Scientist: The target is a host attachment protein from Chloroflexota: MTNNIGLWIDRKKAILVIQGKQGEEIQKIESGVERRIADRGTSHARSRYSAEHQQGDDQLDKKFTEQLNKFYDKVIAQLRRTEAVLIFGPGEAKSELEKRIAHGKVKVQIVGVETADKMTERQIATKVRNHFNKSIH

The starting design is a 64-residue minibinder: ESDYVARLRFIRQMFRERFDPEMKYLYRRGLVNRYQSFLIEEIFDDRLDRLIERLREIEEARAA

Structure prediction before any mutation:
Amino acid sequence: MTNNIGLWIDRKKAILVIQGKQGEEIQKIESGVERRIADRGTSHARSRYSAEHQQGDDQLDKKFTEQLNKFYDKVIAQLRRTEAVLIFGPGEAKSELEKRIAHGKVKVQIVGVETADKMTERQIATKVRNHFNKSIH
Amino acid sequence: ESDYVARLRFIRQMFRERFDPEMKYLYRRGLVNRYQSFLIEEIFDDRLDRLIERLREIEEARAA
């Protein structure tokens, strides 16, 4: 079975619109990277750890990167049987996902990587539907 | 969605278009990491979301 997928992605979530022969399905995948984790020094006691600032930031960066890569891998797992994918979103996540797909073993064609701001699920579904159904003009 | 909200969404987009390449430049020089750039983006997005919500509340109150 081959599907086309359009997805909106940032570093916190991905909304996948899966278009197959039997209709359209929407899946939401969350990274688990929350403001609390990313914003740890602000939300936790408001203390400064400046004496160990450099080392602490490296450990937080490694944890953040590991969690983010696991998130991208969850998204990529949904692309295993996908013929074409359209990727869009507001920040760096779309490019990071694109690179991880290119270096992986999934044989999906990336038909576009587009900048888009925050969108509702309805707006995302409409964009994906229009993209894959507009082959006429 | 009001014209003012659309302008704030546009400001967010302009910010990201300038921010991402500058942070990549600094990242290549070892001056920032991915976590640090993520924090700045999240703070900016949070402040803009709060402002947009506040404007919506004001507009709804004036329409009532």

Where do they meet?

Colleague: The binder's second helix sets Y35 and F38 against a patch around the target's F64, with charged neighbours such as R11 and K12. Its first helix faces the target's P90, E92, D117 and K118. All structures and binding effects here are computed, and none is measured.

Scientist: The binder's F38 rests against the target's R11, V33 and F64. How does F38L affect the favourability of binding?

Colleague: It is predicted to fall, and the mutant has no reliable placement. Leucine probably fills less of the space the ring occupies.

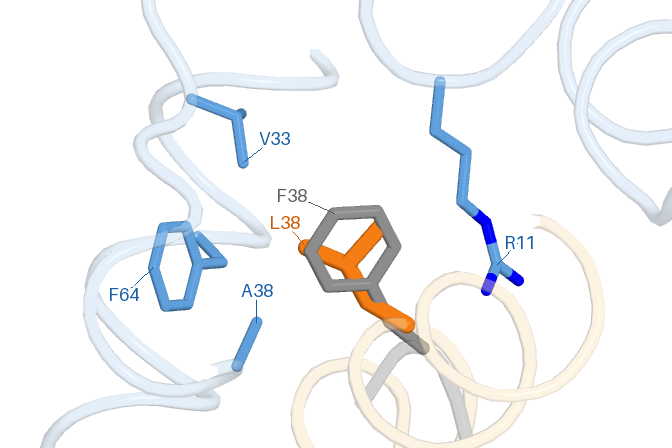
F38L near the target's R11, V33, A38 and F64, with the old side chain gray, the new orange and target residues blue. The close-ups each come from a single predicted structure, whose polar contacts are dashed; the description keeps to bonds found in a majority of the models.

Scientist: Binder D20 lies against the target's like-charged E92, and D49 pairs with its K118. Which way does D20E/D49H move binding?

Colleague: Neither way appreciably, by prediction. The binder shifts, E20 grazes the target's G91, and H49 touches K118 without a salt bridge. New contacts, including binder R16 pairing with target D117, may offset the losses.

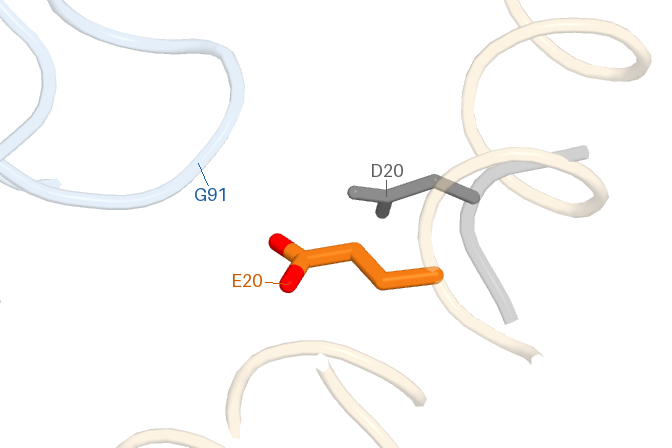
D20E near the target's G91, with the old binder overlaid on the new pose.

Scientist: Does F38R/D46N bind any differently? It replaces that same ring, plus an aspartate with no lasting target contact.

Colleague: Yes, far more weakly in the prediction, with no dependable pose. Arginine beside the target's R11 and nonpolar F64 is the likely problem, though D46N may contribute.

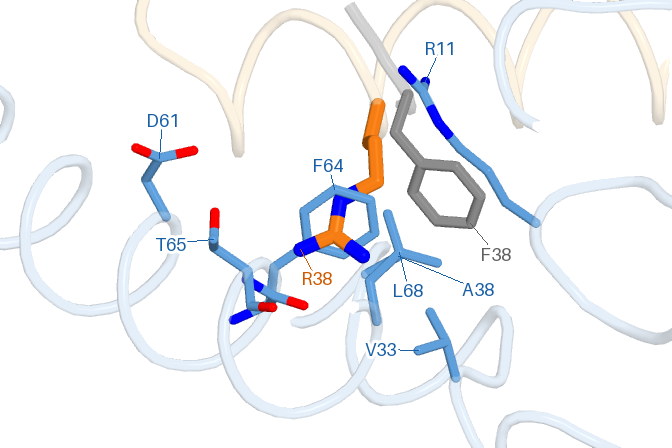
F38R overlaid on the earlier pose, near the target's R11, V33 and F64.

Scientist: Binder R34 touches the target's F64, pairs with E96, sits near R11 and makes a backbone hydrogen bond with D61. Is R34K less sticky?

Colleague: No, it is predicted to be about as sticky. Lysine keeps the D61 and F64 contacts. Losing the salt bridge may be balanced by less repulsion from R11.

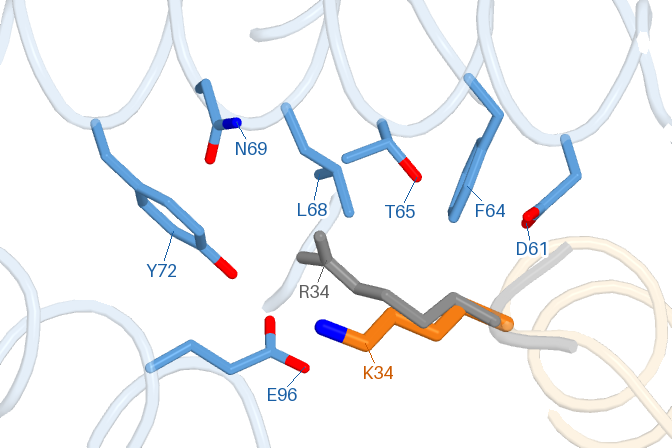
R34K near the target's D61, F64 and E96.

Scientist: Binder E42 forms a salt bridge with the target's K12. What does E42Y do to binding?

Colleague: Predicted binding is essentially unaffected. Tyrosine lies against the target's K12, E34 and I37, so the salt bridge appears replaceable.

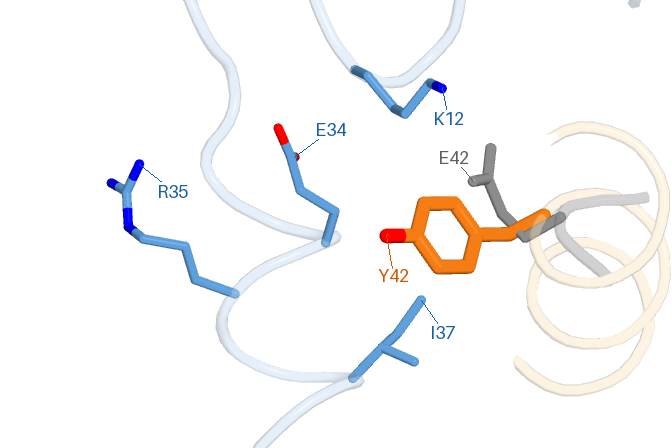
E42Y near the target's K12, E34, R35 and I37.

Scientist: Q13, in the binder's first helix, has no regular partner on the target. Which way does Q13H move binding?

Colleague: Downward, by prediction, and the pose becomes uncertain. The contacts don't explain it.

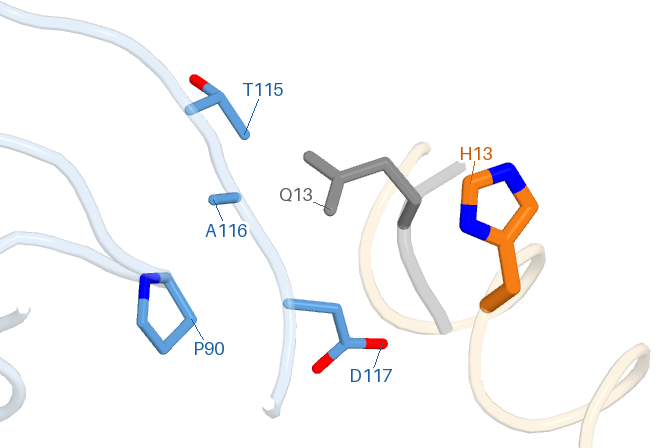
Q13H near the target's P90, T115, A116 and D117.

Scientist: Does E42L, again replacing the partner of the target's K12, bind any differently?

Colleague: Yes, it is predicted to bind far more weakly, without a settled pose. Losing the charge can't be the whole reason, since tyrosine is tolerated.

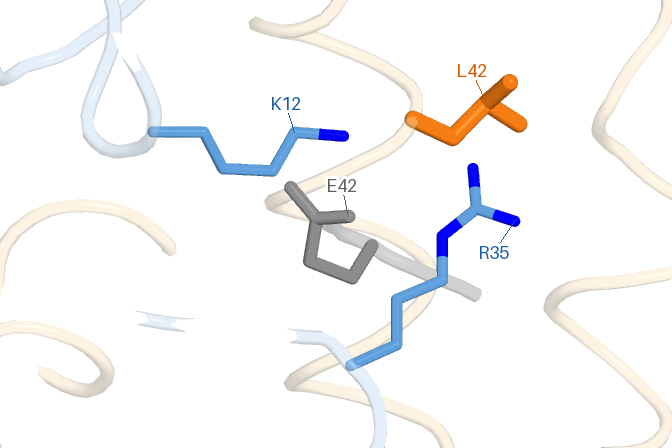
E42L overlaid on the earlier pose, near the target's K12 and R35.

Scientist: We still have the starting design, with D20 against the target's E92. Is D20Y less sticky?

Colleague: No, it is predicted to be stickier, and becomes the best design so far. Y20 lies on the target's G91. Glycine leaves backbone exposed for a flat ring to cover, and removing a negative charge near E92 probably helps too.

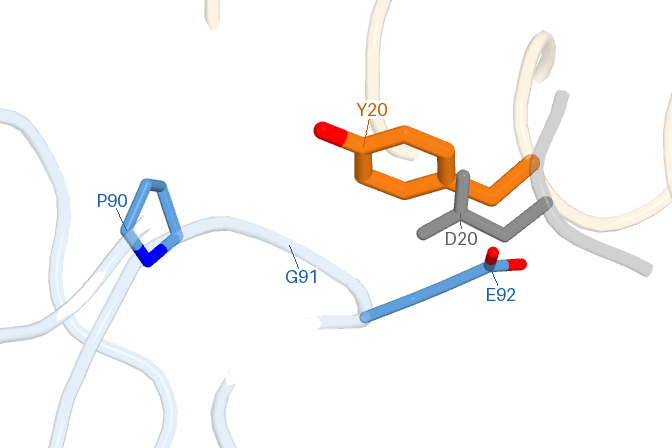
D20Y near the target's P90, G91 and E92.

Scientist: Binder K24 makes no consistent contact. How does adding K24R affect binding?

Colleague: It becomes less favourable in the prediction. R24 only brushes the target's E92, and the binder shifts. Its R28 gains a salt bridge with E92, but R16 leaves the target's P90 and Y20 leaves G91, which probably costs more.

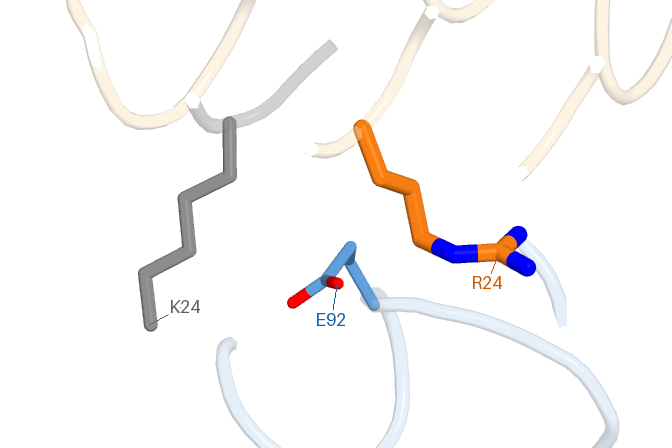
K24R near the target's E92.

Scientist: D3, near the binder's N-terminus, has no stable contact either. Which way does D3E move binding?

Colleague: Predicted binding goes down, and the placement is unreliable. Nothing at the interface accounts for that.

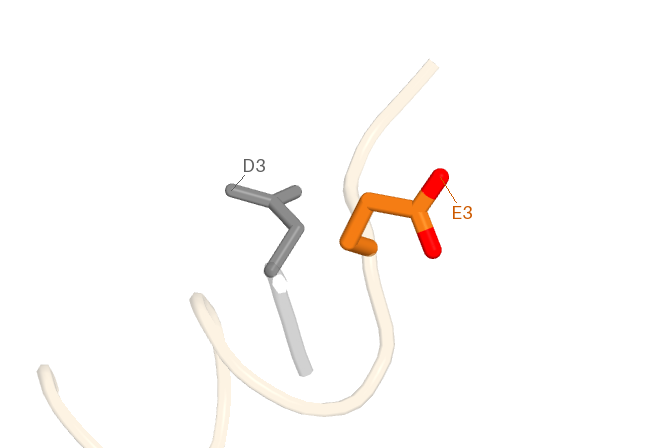
D3E overlaid on the earlier pose, with no target residue close enough to draw.

Scientist: Does D45K change anything? That second-helix aspartate has no persistent partner on the target.

Colleague: Yes, binding is predicted to weaken, with no trustworthy pose. Lysine may be repelled by the target's nearby K118.

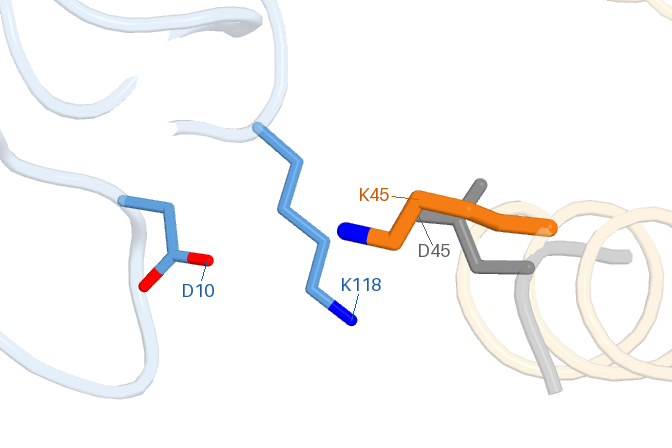
D45K near the target's D10 and K118.

Scientist: In the best design so far, R12 sits near the target's like-charged K118. Is R12M less sticky?

Colleague: Yes, by prediction, and its pose is doubtful. The arginine pairs with the target's D117 in the starting design, so that attraction may outweigh the repulsion.

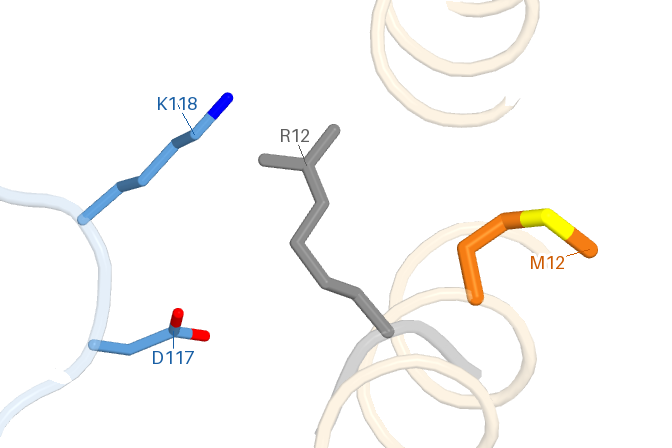
R12M overlaid on the earlier pose, near the target's D117 and K118.

Scientist: Neither K24 nor R62 of the binder touches the target consistently. How does K24R/R62A affect binding?

Colleague: Predicted binding drops. R24 lies against the target's E92, while A62 makes no steady contact. As with K24R alone, the binder slides off P90 and G91, which points to R24.

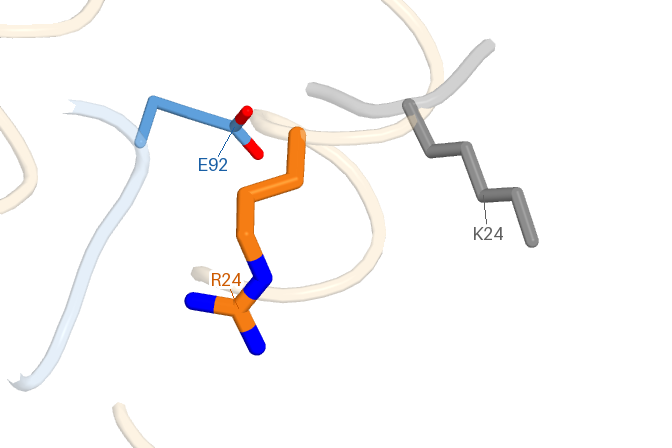
K24R near the target's E92, with the old binder overlaid on the new pose.

Scientist: Binder V5 has no regular contact, while R16 now touches the target's P90 and pairs with D117. Which way does V5E/R16M move binding?

Colleague: Sharply upward in the prediction, so this is the best design so far, with D20Y retained. M16 lies across the target's P90, T115 and D117, and Y20 also reaches P90. Methionine's flexible, nonpolar chain plausibly fits this surface better. E5 has no steady contact, but its contribution can't be separated out.

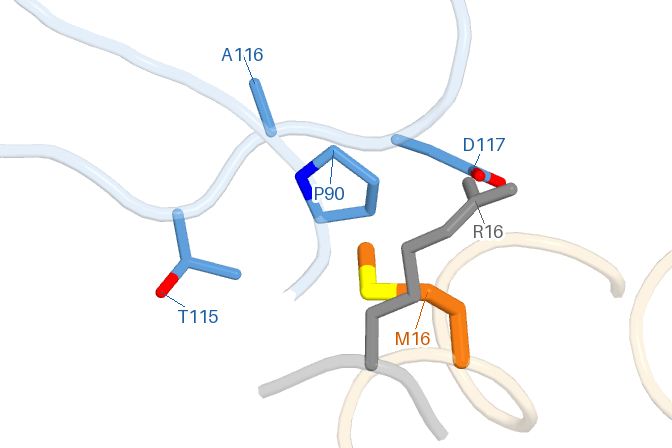
R16M near the target's P90, T115, A116 and D117, with the old binder overlaid on the new pose.

Scientist: Does M16N, replacing that methionine on P90, T115 and D117, bind any differently?

Colleague: Yes, far more weakly, by prediction. Asparagine hydrogen-bonds to D117 but gives up the packing, which suggests that position 16 needs length and nonpolar surface.

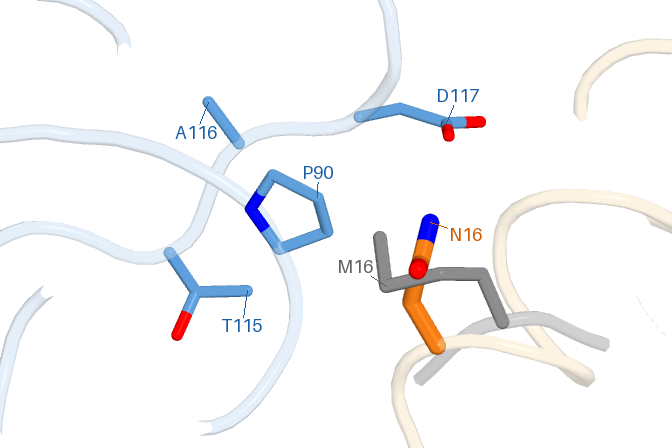
M16N near the target's P90, T115, A116 and D117.

Scientist: Binder R34 now also touches the target's R11 and L68 and hydrogen-bonds to T65. Is R34S less sticky?

Colleague: Yes, that is the prediction. Serine keeps the D61 and F64 contacts but loses R11, T65, L68 and E96. Since lysine is tolerated in the starting design, a long, positive side chain seems to be what matters.

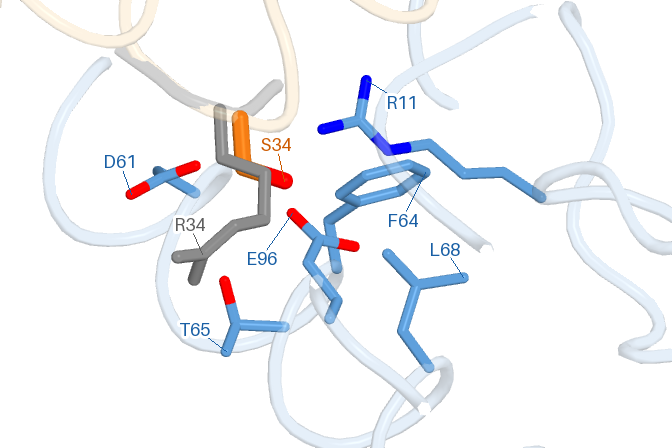
R34S near the target's R11, D61, F64, T65, L68 and E96.

Scientist: Binder E42 still pairs with the target's K12. How does E42A affect binding?

Colleague: The prediction hardly changes, although alanine has no lasting contact, so we keep E42. The salt bridge looks dispensable, and leucine's result remains unexplained.

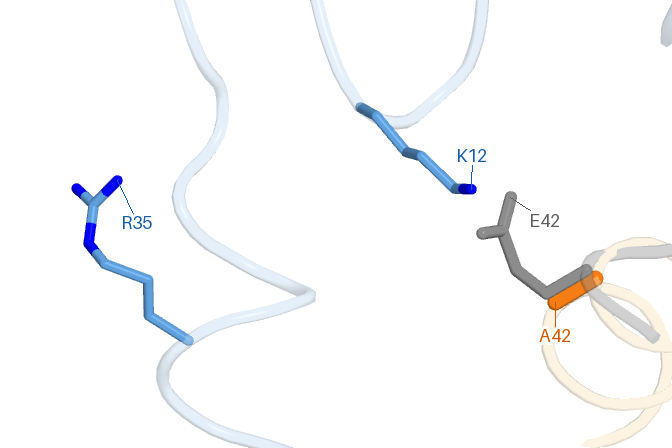
E42A near the target's K12 and R35.

Scientist: Binder F19 doesn't regularly touch the target. Which way does F19H move binding?

Colleague: Upward, by prediction, making it the best design so far. H19 has no regular contact either, but neighbouring Y20 leaves the target's P90 and gains hydrogen bonds to E92 and the backbone of G91. The effect is probably indirect.

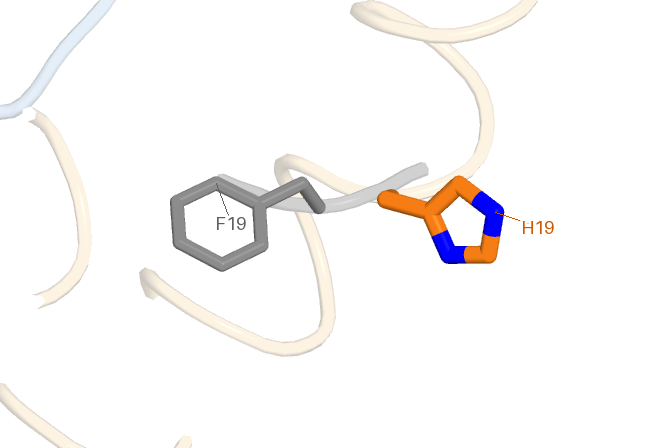
F19H, with no target residue close enough to draw.

Scientist: Y20 now covers the target's G91 and hydrogen-bonds to it, E92 and K94. Does reverting with Y20D change binding?

Colleague: Yes, predicted binding weakens. Aspartate pairs with K94 and hydrogen-bonds to T115 and the G91 backbone, but these apparently don't make up for the ring.

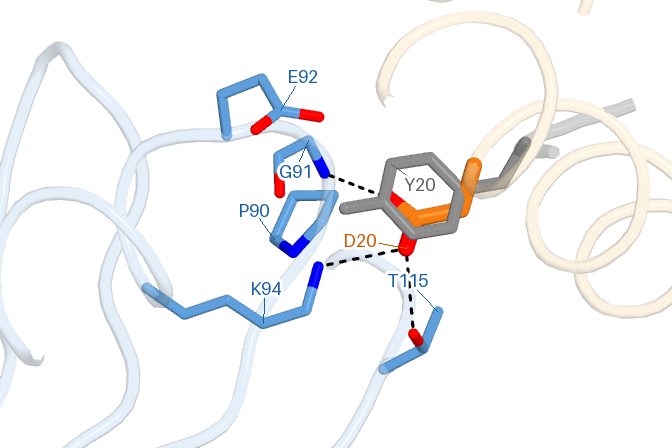
Y20D near the target's P90, G91, E92, K94 and T115.

Scientist: Which design is best overall?

Colleague: V5E/R16M/F19H/D20Y, which has a confidently modelled interface and is predicted to bind far better than the start: ESDYEARLRFIRQMFMERHYPEMKYLYRRGLVNRYQSFLIEEIFDDRLDRLIERLREIEEARAA

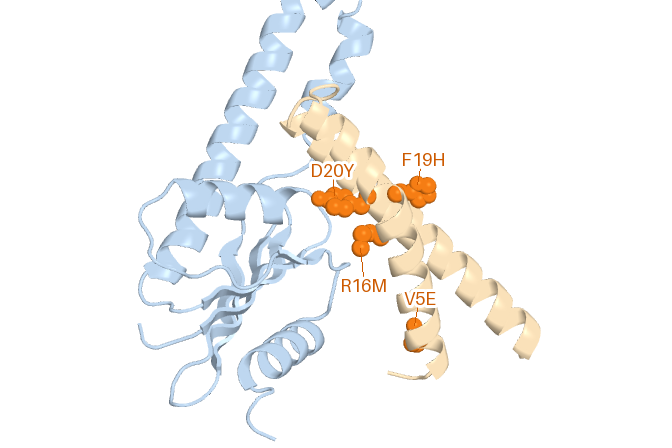
The final complex, with the target pale blue, the binder pale orange and the changed side chains as orange spheres.

Scientist: What does this target want from a binder?

Colleague: On the first helix, the predictions favor a long nonpolar side chain at 16 against the target's T115 to D117, tyrosine at 20 over its G91, and arginine at 12 beside its D117. Histidine at 19 seems to help indirectly. On the second helix, they favor a long, positive residue at 34 and phenylalanine at 38, both against the target's F64. Binder Y35 sits there too, but is untested.

Position 42 accepts glutamate, tyrosine or alanine, but not leucine. The predictions also disfavor short polar residues at 16, 20 and 34, arginine at 24, lysine at 45 and, for unclear reasons, D3E and Q13H. Here, well-placed packing seems to count for more than an extra salt bridge.